Target, a CoA-binding protein from Flavobacteriaceae: MCKTLVFGASLKSNRYSNLAVNRLVENGFETQAFGIKPGTISTIKVTENLGEIANIDIVTLYMRSELQKKYYKEIVGLQPQTVIFNPGTENVEFYDILRENNIEVLVACTLVLLSTRQYGCK

Starting binder, a nanobody: QVQLVESGGGSAQPGGSLRLSCAVSGSISSINALGWFRQAPGKQRELVARIWVEEGIINYADSVKGRFTISRDNGWNTVYLQSNSLKPEDSAVYYCNVILDLGGSPRVLAYWGQGTQVTVSS

Folding the sequences together gives this model.
């Protein structure tokens, strides 16, 4: 099963990260969510504690590059196969770190990948 | 430079136990995470257990909770995986993993051991 972590999930329903959680669940992907404010999106708990996150195949980022710097070691430590950089989250420094650690970098919109049936694990 | 050496693999009967060890040597002053992953033939590599060192948080895969225990010695950089109540589905190559924050702008590296085979008879 292709397990996804939405990194930077928002409880606000008008934010792309909130929509992404809903669309991943609707498309049958096992979904976990990490964000600054704990709560629930649909049936998914948004945790602020990375210790609650176990096996993850894909990390999809919904946070700006400056905030990403705080989490480089945690995201590498999760050892996903792929990290997706959604529009506005581009970060060349992090691309280099991920590629050095044999983690695929995918610069793409998660919602577009879902709507075009291109989202998934290899 | 960091080196990881796994030991303690081998064959077991269902219900048996094995203790895996990973000796971590080299320049190890900035360990962020220590853990074990496994990969069975034809499957993706999966997390088994991980210690987030600074936070003191331990993750276990759901498939091993209650059966496996990760630990480390306080005086040496050795991480252990006590694997009890073994099942045929636990058969895999087990890899030790360490995440280092090397500083600078910034350098985060995952180091992997060569792996040790665990085989549980069916």
């Amino acid at each position: 099963m292709c397990k996804t972590l939405v990194f930077g999930a928002s409880l606000k329903s008008n934010r792309y990260s909130n929509l992404a959680v809903n669309r991943l669940v609707e498309n049958g992907f096992e979904t976990q969510a990490f964000g600054i404010k704990p709560g629930t999106i649909s049936t998914i708990k948004v945790t602020e504690n990375l210790g609650e996150i176990a096996n993850i195949d894909i990390v999809t980022l919904y946070m700006r590059s400056e905030l990403q710097k705080k989490y480089y070691k945690e995201i590498v430590g999760l050892q996903p196969q792929t990290v997706i950089f959604n529009p506005g989250t581009e970060n060349v420094e992090f691309y280099d770190i991920l590629r050095e650690n044999n983690i695929e970098v995918l610069v793409a919109c998660t919602l577009v990948l879902l709507s075009t049936r291109q989202y998934g694990c290899k | 430079q960091v080196q990881l050496v796994e030991s303690g693999g081998g064959s077991a009967q269902p219900g048996g136990s094995l203790r895996l060890s990973c000796a971590v040597s080299g320049s190890i002053s900035s360990i962020n995470a220590l853990g074990w992953f496994r990969q069975a033939p034809g499957k993706q590599r999966e997390l088994v257990a991980r210690i987030w060192v600074e936070e003191g948080i331990i993750n276990y895969a759901d498939s091993v909770k209650g059966r496996f225990t990760i630990s480390r010695d306080n005086g040496w950089n050795t991480v252990y995986l006590q694997s009890n109540s073994l099942k045929p589905e636990d058969s895999a190559v087990y890899y030790c993993n360490v995440i280092l924050d090397l500083g600078g702008s910034p350098r985060v590296l995952a180091y992997w051991g060569q792996g040790t085979q665990v085989t549980v008879s069916s």

The site spanned the target's helical residues Y72 to L78 and E93 to N101, along with a stretch from G51 to N55. The nanobody met it with all three CDRs and part of its framework. Numbering is sequential along each chain and follows no antibody scheme. All structures and binding effects here, however plausible, were computed and not measured.

## Mutant 1: N32Y and V108F

The pair N32Y and V108F was predicted to be beneficial, and this mutant became the current lead. In CDR1, Y32 lay against target K73, as asparagine had. In CDR3, F108 kept contact with target Y72 and K73 and the backbone hydrogen bond to target N101, but left V76. Aromatic rings may cover lysine's hydrocarbon stem better, though neither mutation could be credited alone.

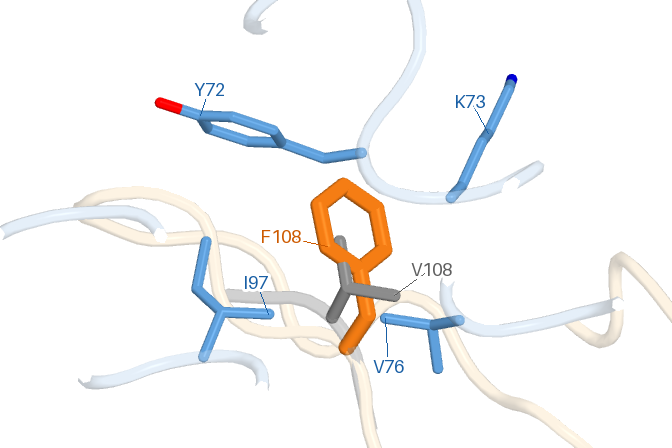
V108F near target Y72, K73 and V76, with the old side chain gray, the new one orange and target residues blue. In every panel, a dashed line is a polar contact in that particular model; the text counts only contacts that most of the models share.

## Mutant 2: N97D and R107G

Together, N97D and R107G ranked far lower than the current lead. Binder N97 had only grazed target Q79, whereas R107 had formed a salt bridge with target E100. The mutant could not be placed reliably on the target. Losing arginine was a plausible cause, but so was the added negative charge.

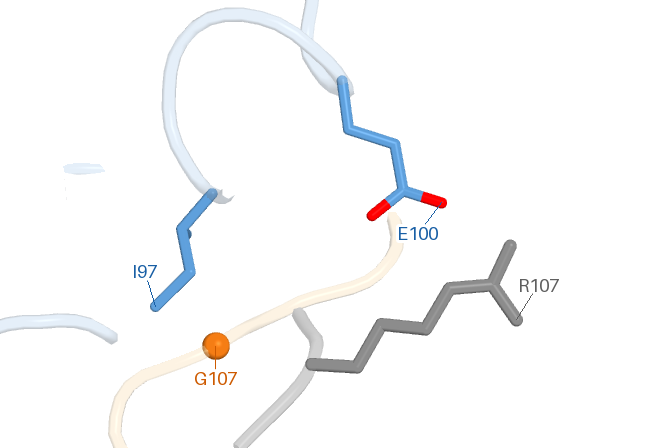
R107G, overlaid on the lead's pose, near target I97 and E100.

## Mutant 3: I57L and F108L

The predicted effect of I57L with F108L was strongly negative. In CDR2, I57 had touched target L50, while F108 had rested against target Y72 and K73. Both replacements stayed hydrophobic, yet no dependable binding mode emerged, so contacts could not show which mattered.

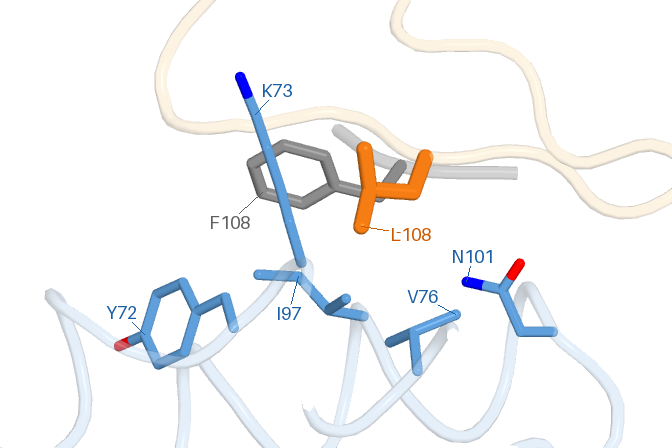
F108L beside target Y72, K73 and V76.

## Mutant 4: W52L and R107N

Combining W52L and R107N was computed to be highly unfavorable. The broad CDR2 tryptophan had covered target L50, E74, G77 and L78, but leucine merely brushed G51. Binder N107 made no lasting contact where arginine had reached target E100. Either loss could have accounted for the drop.

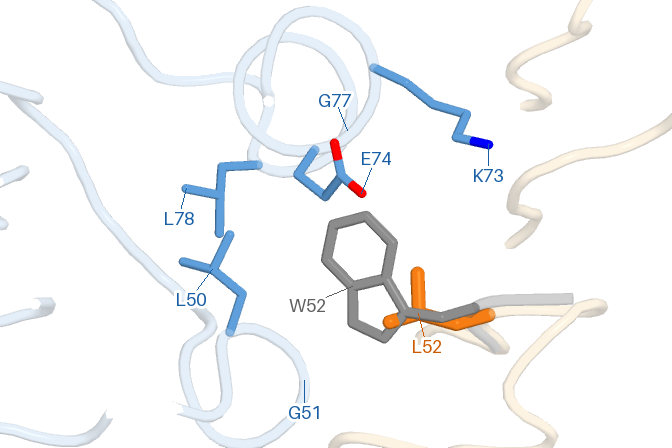
W52L among target G51, E74, G77 and L78.

## Mutant 5: A33V

A33V came out ahead in the prediction and was carried forward. This CDR1 alanine had made no consistent contact, whereas valine just reached target G77. Binder P106 also shifted from target E93 to I97. Valine may have filled a small gap, although so light a contact explained little.

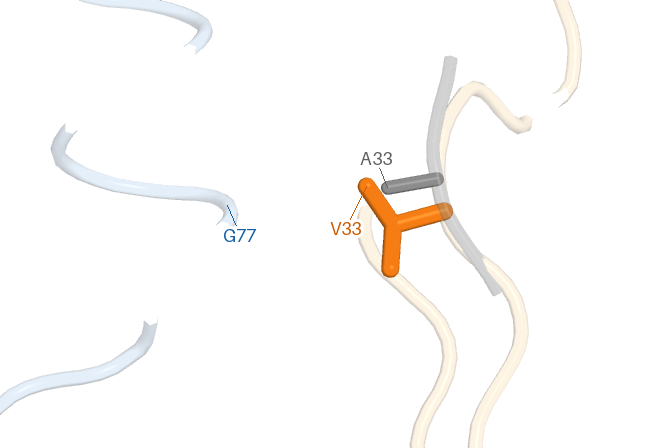
A33V next to target G77.

## Mutant 6: R107N and A110H

R107N with A110H was predicted to be severely deleterious, and the model's placement became uncertain. The mutant lacked the arginine that had paired with target E100. It also put a bulky ring at binder position 110, whose backbone had bonded to target N101, so crowding may have contributed.

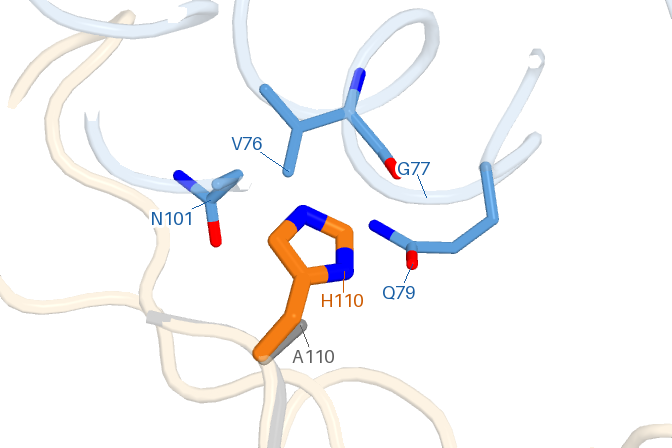
A110H, overlaid on the lead's pose, near target V76, Q79 and N101.

## Mutant 7: L109K

L109K ranked lower than the current lead. Leucine had leaned on target E100, but lysine only skimmed E100 and N101, forming no salt bridge. Binder R107 lost its own bridge, and P106 left target Y72 and I97. The added charge seemed to unsettle CDR3.

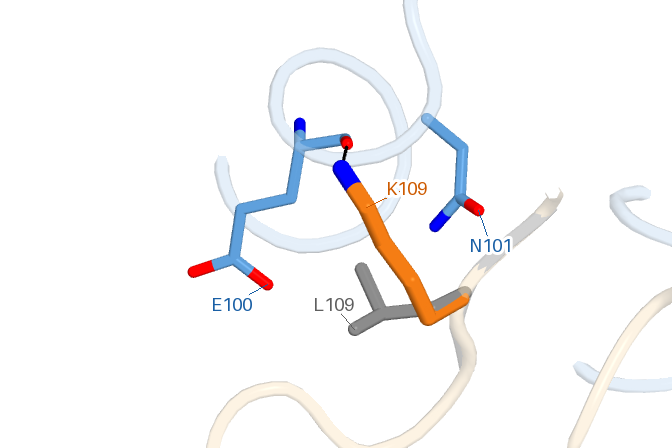
L109K near target E100 and N101.

## Mutant 8: R107L

R107L fell far behind in the prediction. Leucine gave up target E100 and settled against target Y72 and I97, which binder P106 vacated. Binder L109 also lost E100. The new hydrophobic contacts apparently displaced existing ones, at the cost of the loop's arrangement.

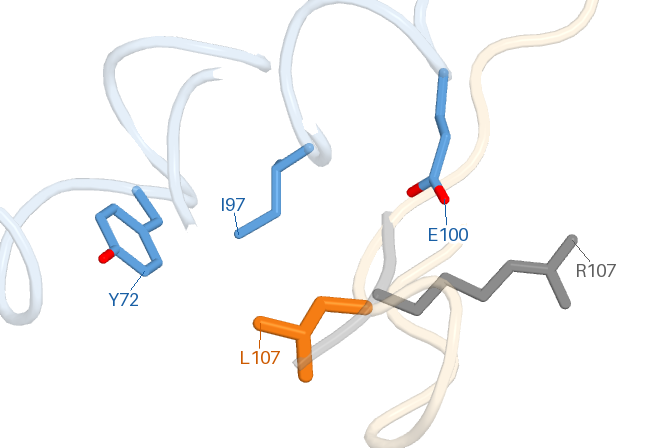
R107L among target Y72, I97 and E100.

## Mutant 9: F108L and L109N

F108L with L109N was predicted to be neutral, and the lead was unchanged. Binder L108 traded target Y72 for V76, while N109 gave up E100 and scarcely reached N101. Binder R107 lost its salt bridge, but A110 gained contact with target N101, and R50 a backbone bond to target L78. Gains may have offset losses. In this setting, position 108 did not need a ring.

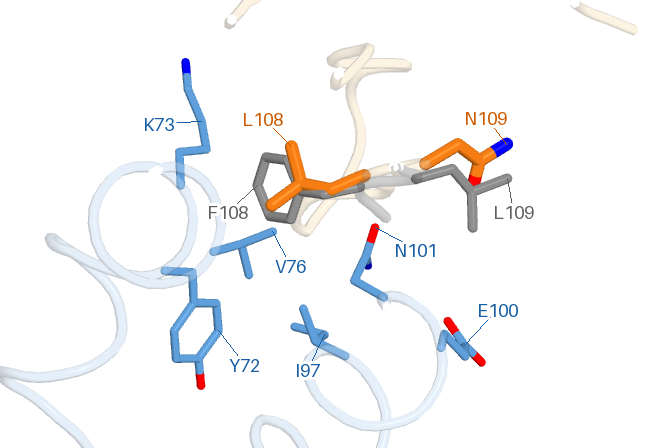
F108L and L109N near target Y72, K73, V76, E100 and N101.

## Mutant 10: W52P and N59I

The CDR2 pair W52P and N59I ranked much lower and gave no trustworthy complex. Proline removed the ring lying over target E74, G77 and L78, and may have distorted the backbone. Isoleucine could not supply asparagine's hydrogen bonds to the backbone of target L50 and G51. The two effects were inseparable.

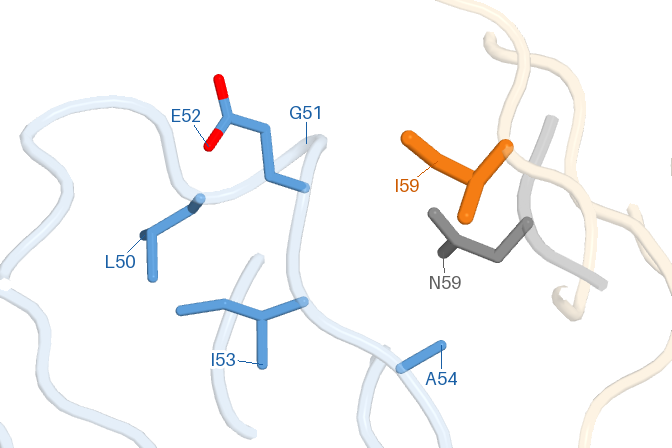
N59I beside target L50, G51 and A54.

## Mutant 11: F108H

For F108H, the predicted effect was sharply negative. Histidine lost phenylalanine's contacts with target Y72 and K73 and hardly met N101, whose backbone bond passed to binder L109. A small, polar ring probably suited this patch less well than a hydrophobic side chain.

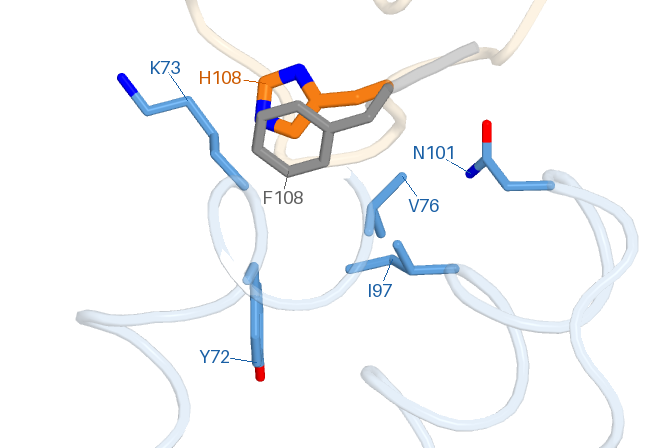
F108H near target Y72, K73 and N101.

## Mutant 12: Y32G and F108Y

Y32G with F108Y came out about level in the prediction and was not kept. Glycine gave up most of the contact with target K73, including a hydrogen bond to its backbone. Binder Y108 reproduced phenylalanine's contacts, and binder E55 gained a salt bridge to K73, possibly compensating for the missing ring.

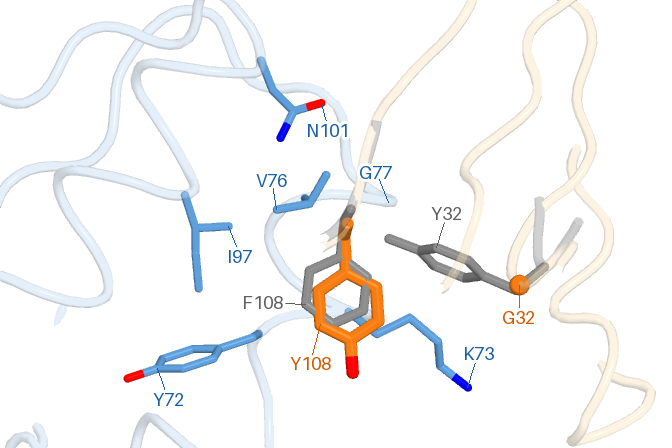
Y32G and F108Y around target Y72, K73 and G77.

## Mutant 13: R107E

R107E was computed to be very unfavorable. Glutamate lost target E100 and only grazed Y72, while binder P106 again left target Y72 and I97. Charge repulsion was likely, but uncharged leucine had also fared badly here, suggesting that arginine helped position the loop.

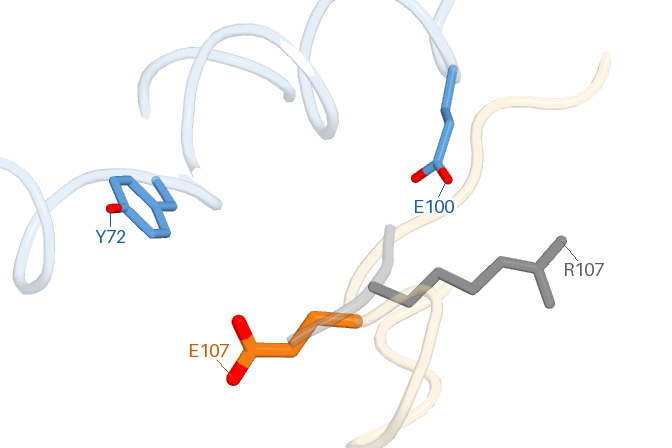
R107E near target Y72 and E100.

## Mutant 14: E55K

E55K ranked higher and became the current lead. This CDR2 glutamate had sat close to target E74, a like charge. Lysine made no persistent contact, so relief of repulsion was a likelier explanation than any new bond. Binder F108 also gained contact with target V76.

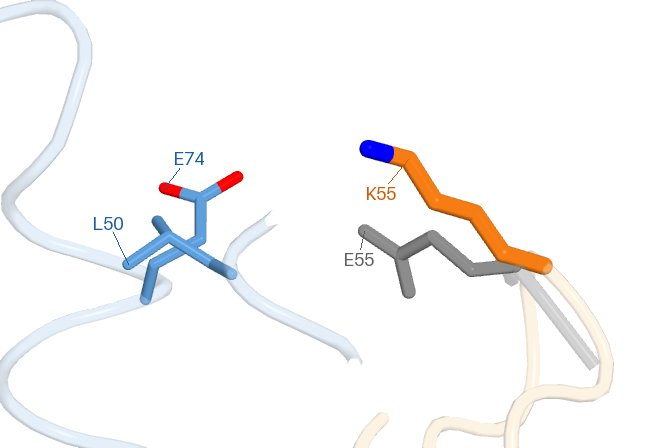
E55K near target L50 and E74.

## Mutant 15: R50K

R50K was predicted to be deleterious. This CDR2 arginine had bonded to the backbone of target I53 and A54 and touched L78. Lysine bonded to target G77 instead, and binder L47 lost target A54. Since the charge was unchanged, arginine's reach and branched hydrogen-bonding group probably mattered.

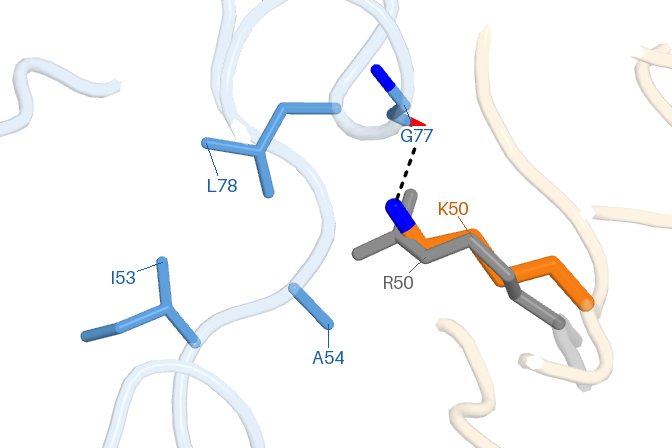
R50K among target I53, A54, G77 and L78.

## Mutant 16: I99L and F108L

I99L with F108L came out far behind in the prediction. In CDR3, I99 had spanned target V76, G77 and Q79, but leucine retained only V76. Binder L108 lost target Y72, while binder Y32 and E54 lost their polar bonds to target K73. F108L had been tolerated in mutant 9, which cast suspicion on I99L without isolating it.

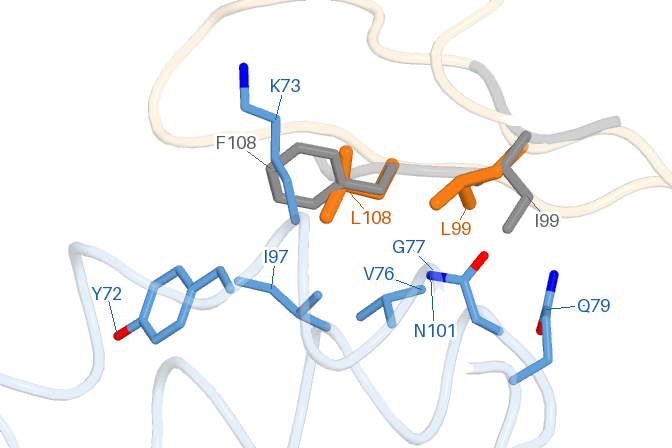
I99L and F108L near target Y72, V76, G77 and Q79.

## Mutant 17: P106T

The predicted effect of P106T was neutral, so proline stayed. Threonine kept the contacts with target Y72 and I97. Binder R107 and L109 lost target E100, while Y32 gained target G77 and F108 gained target I97. As in mutant 9, the salt bridge was dispensable when other contacts formed.

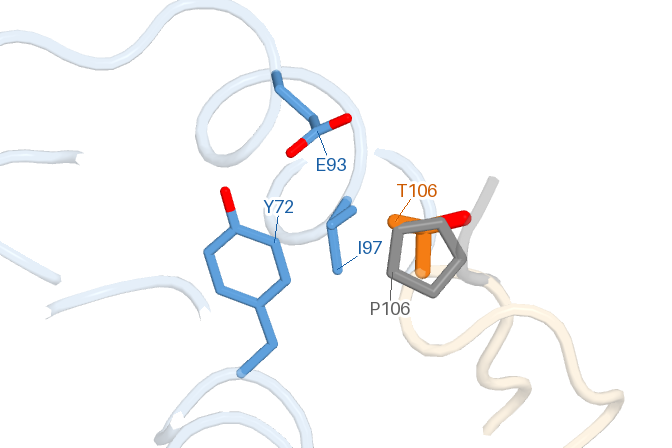
P106T near target Y72, E93 and I97.

## The final design and its target

The best design was mutant 14, carrying N32Y, A33V, E55K and V108F. It ranked far higher than the start, with a confidently predicted interface.

Final sequence: QVQLVESGGGSAQPGGSLRLSCAVSGSISSIYVLGWFRQAPGKQRELVARIWVEKGIINYADSVKGRFTISRDNGWNTVYLQSNSLKPEDSAVYYCNVILDLGGSPRFLAYWGQGTQVTVSS

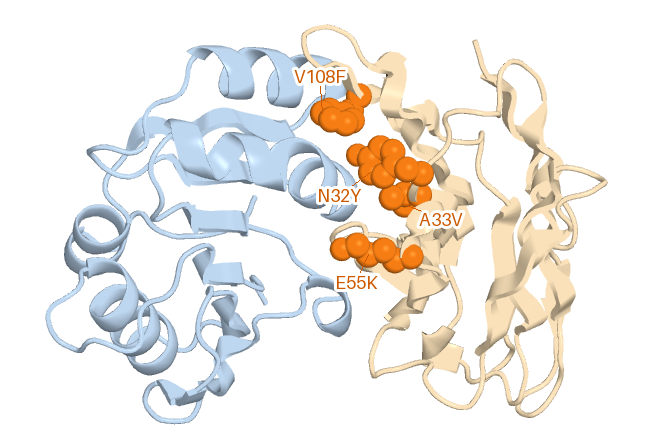
The final complex, with the target pale blue, the binder pale orange and the changed side chains as orange spheres.

The predictions favored hydrophobic cover for target Y72 to L78, supplied by binder W52, I99 and F108, with valine at 33. Position 108 accepted tyrosine or leucine in some combinations, but not histidine. Target K73 was met by binder Y32 and by salt bridges from binder E54 and D101. Near target E74, lysine was preferred to glutamate at binder position 55.

Arginine was favored at binder position 50, facing the target backbone, and at 107, facing target E100. Every mutant lacking R107 ranked far lower, even though its salt bridge was not always needed. Binder N59 and the CDR3 backbone added hydrogen bonds, while framework L47, F37 and W112 covered target A54, N55 and Q79.

The predictions argued against replacing either arginine or placing lysine at 109. Less firmly, because those mutations came only in pairs, they also discouraged changing binder W52, I57, N59 or I99.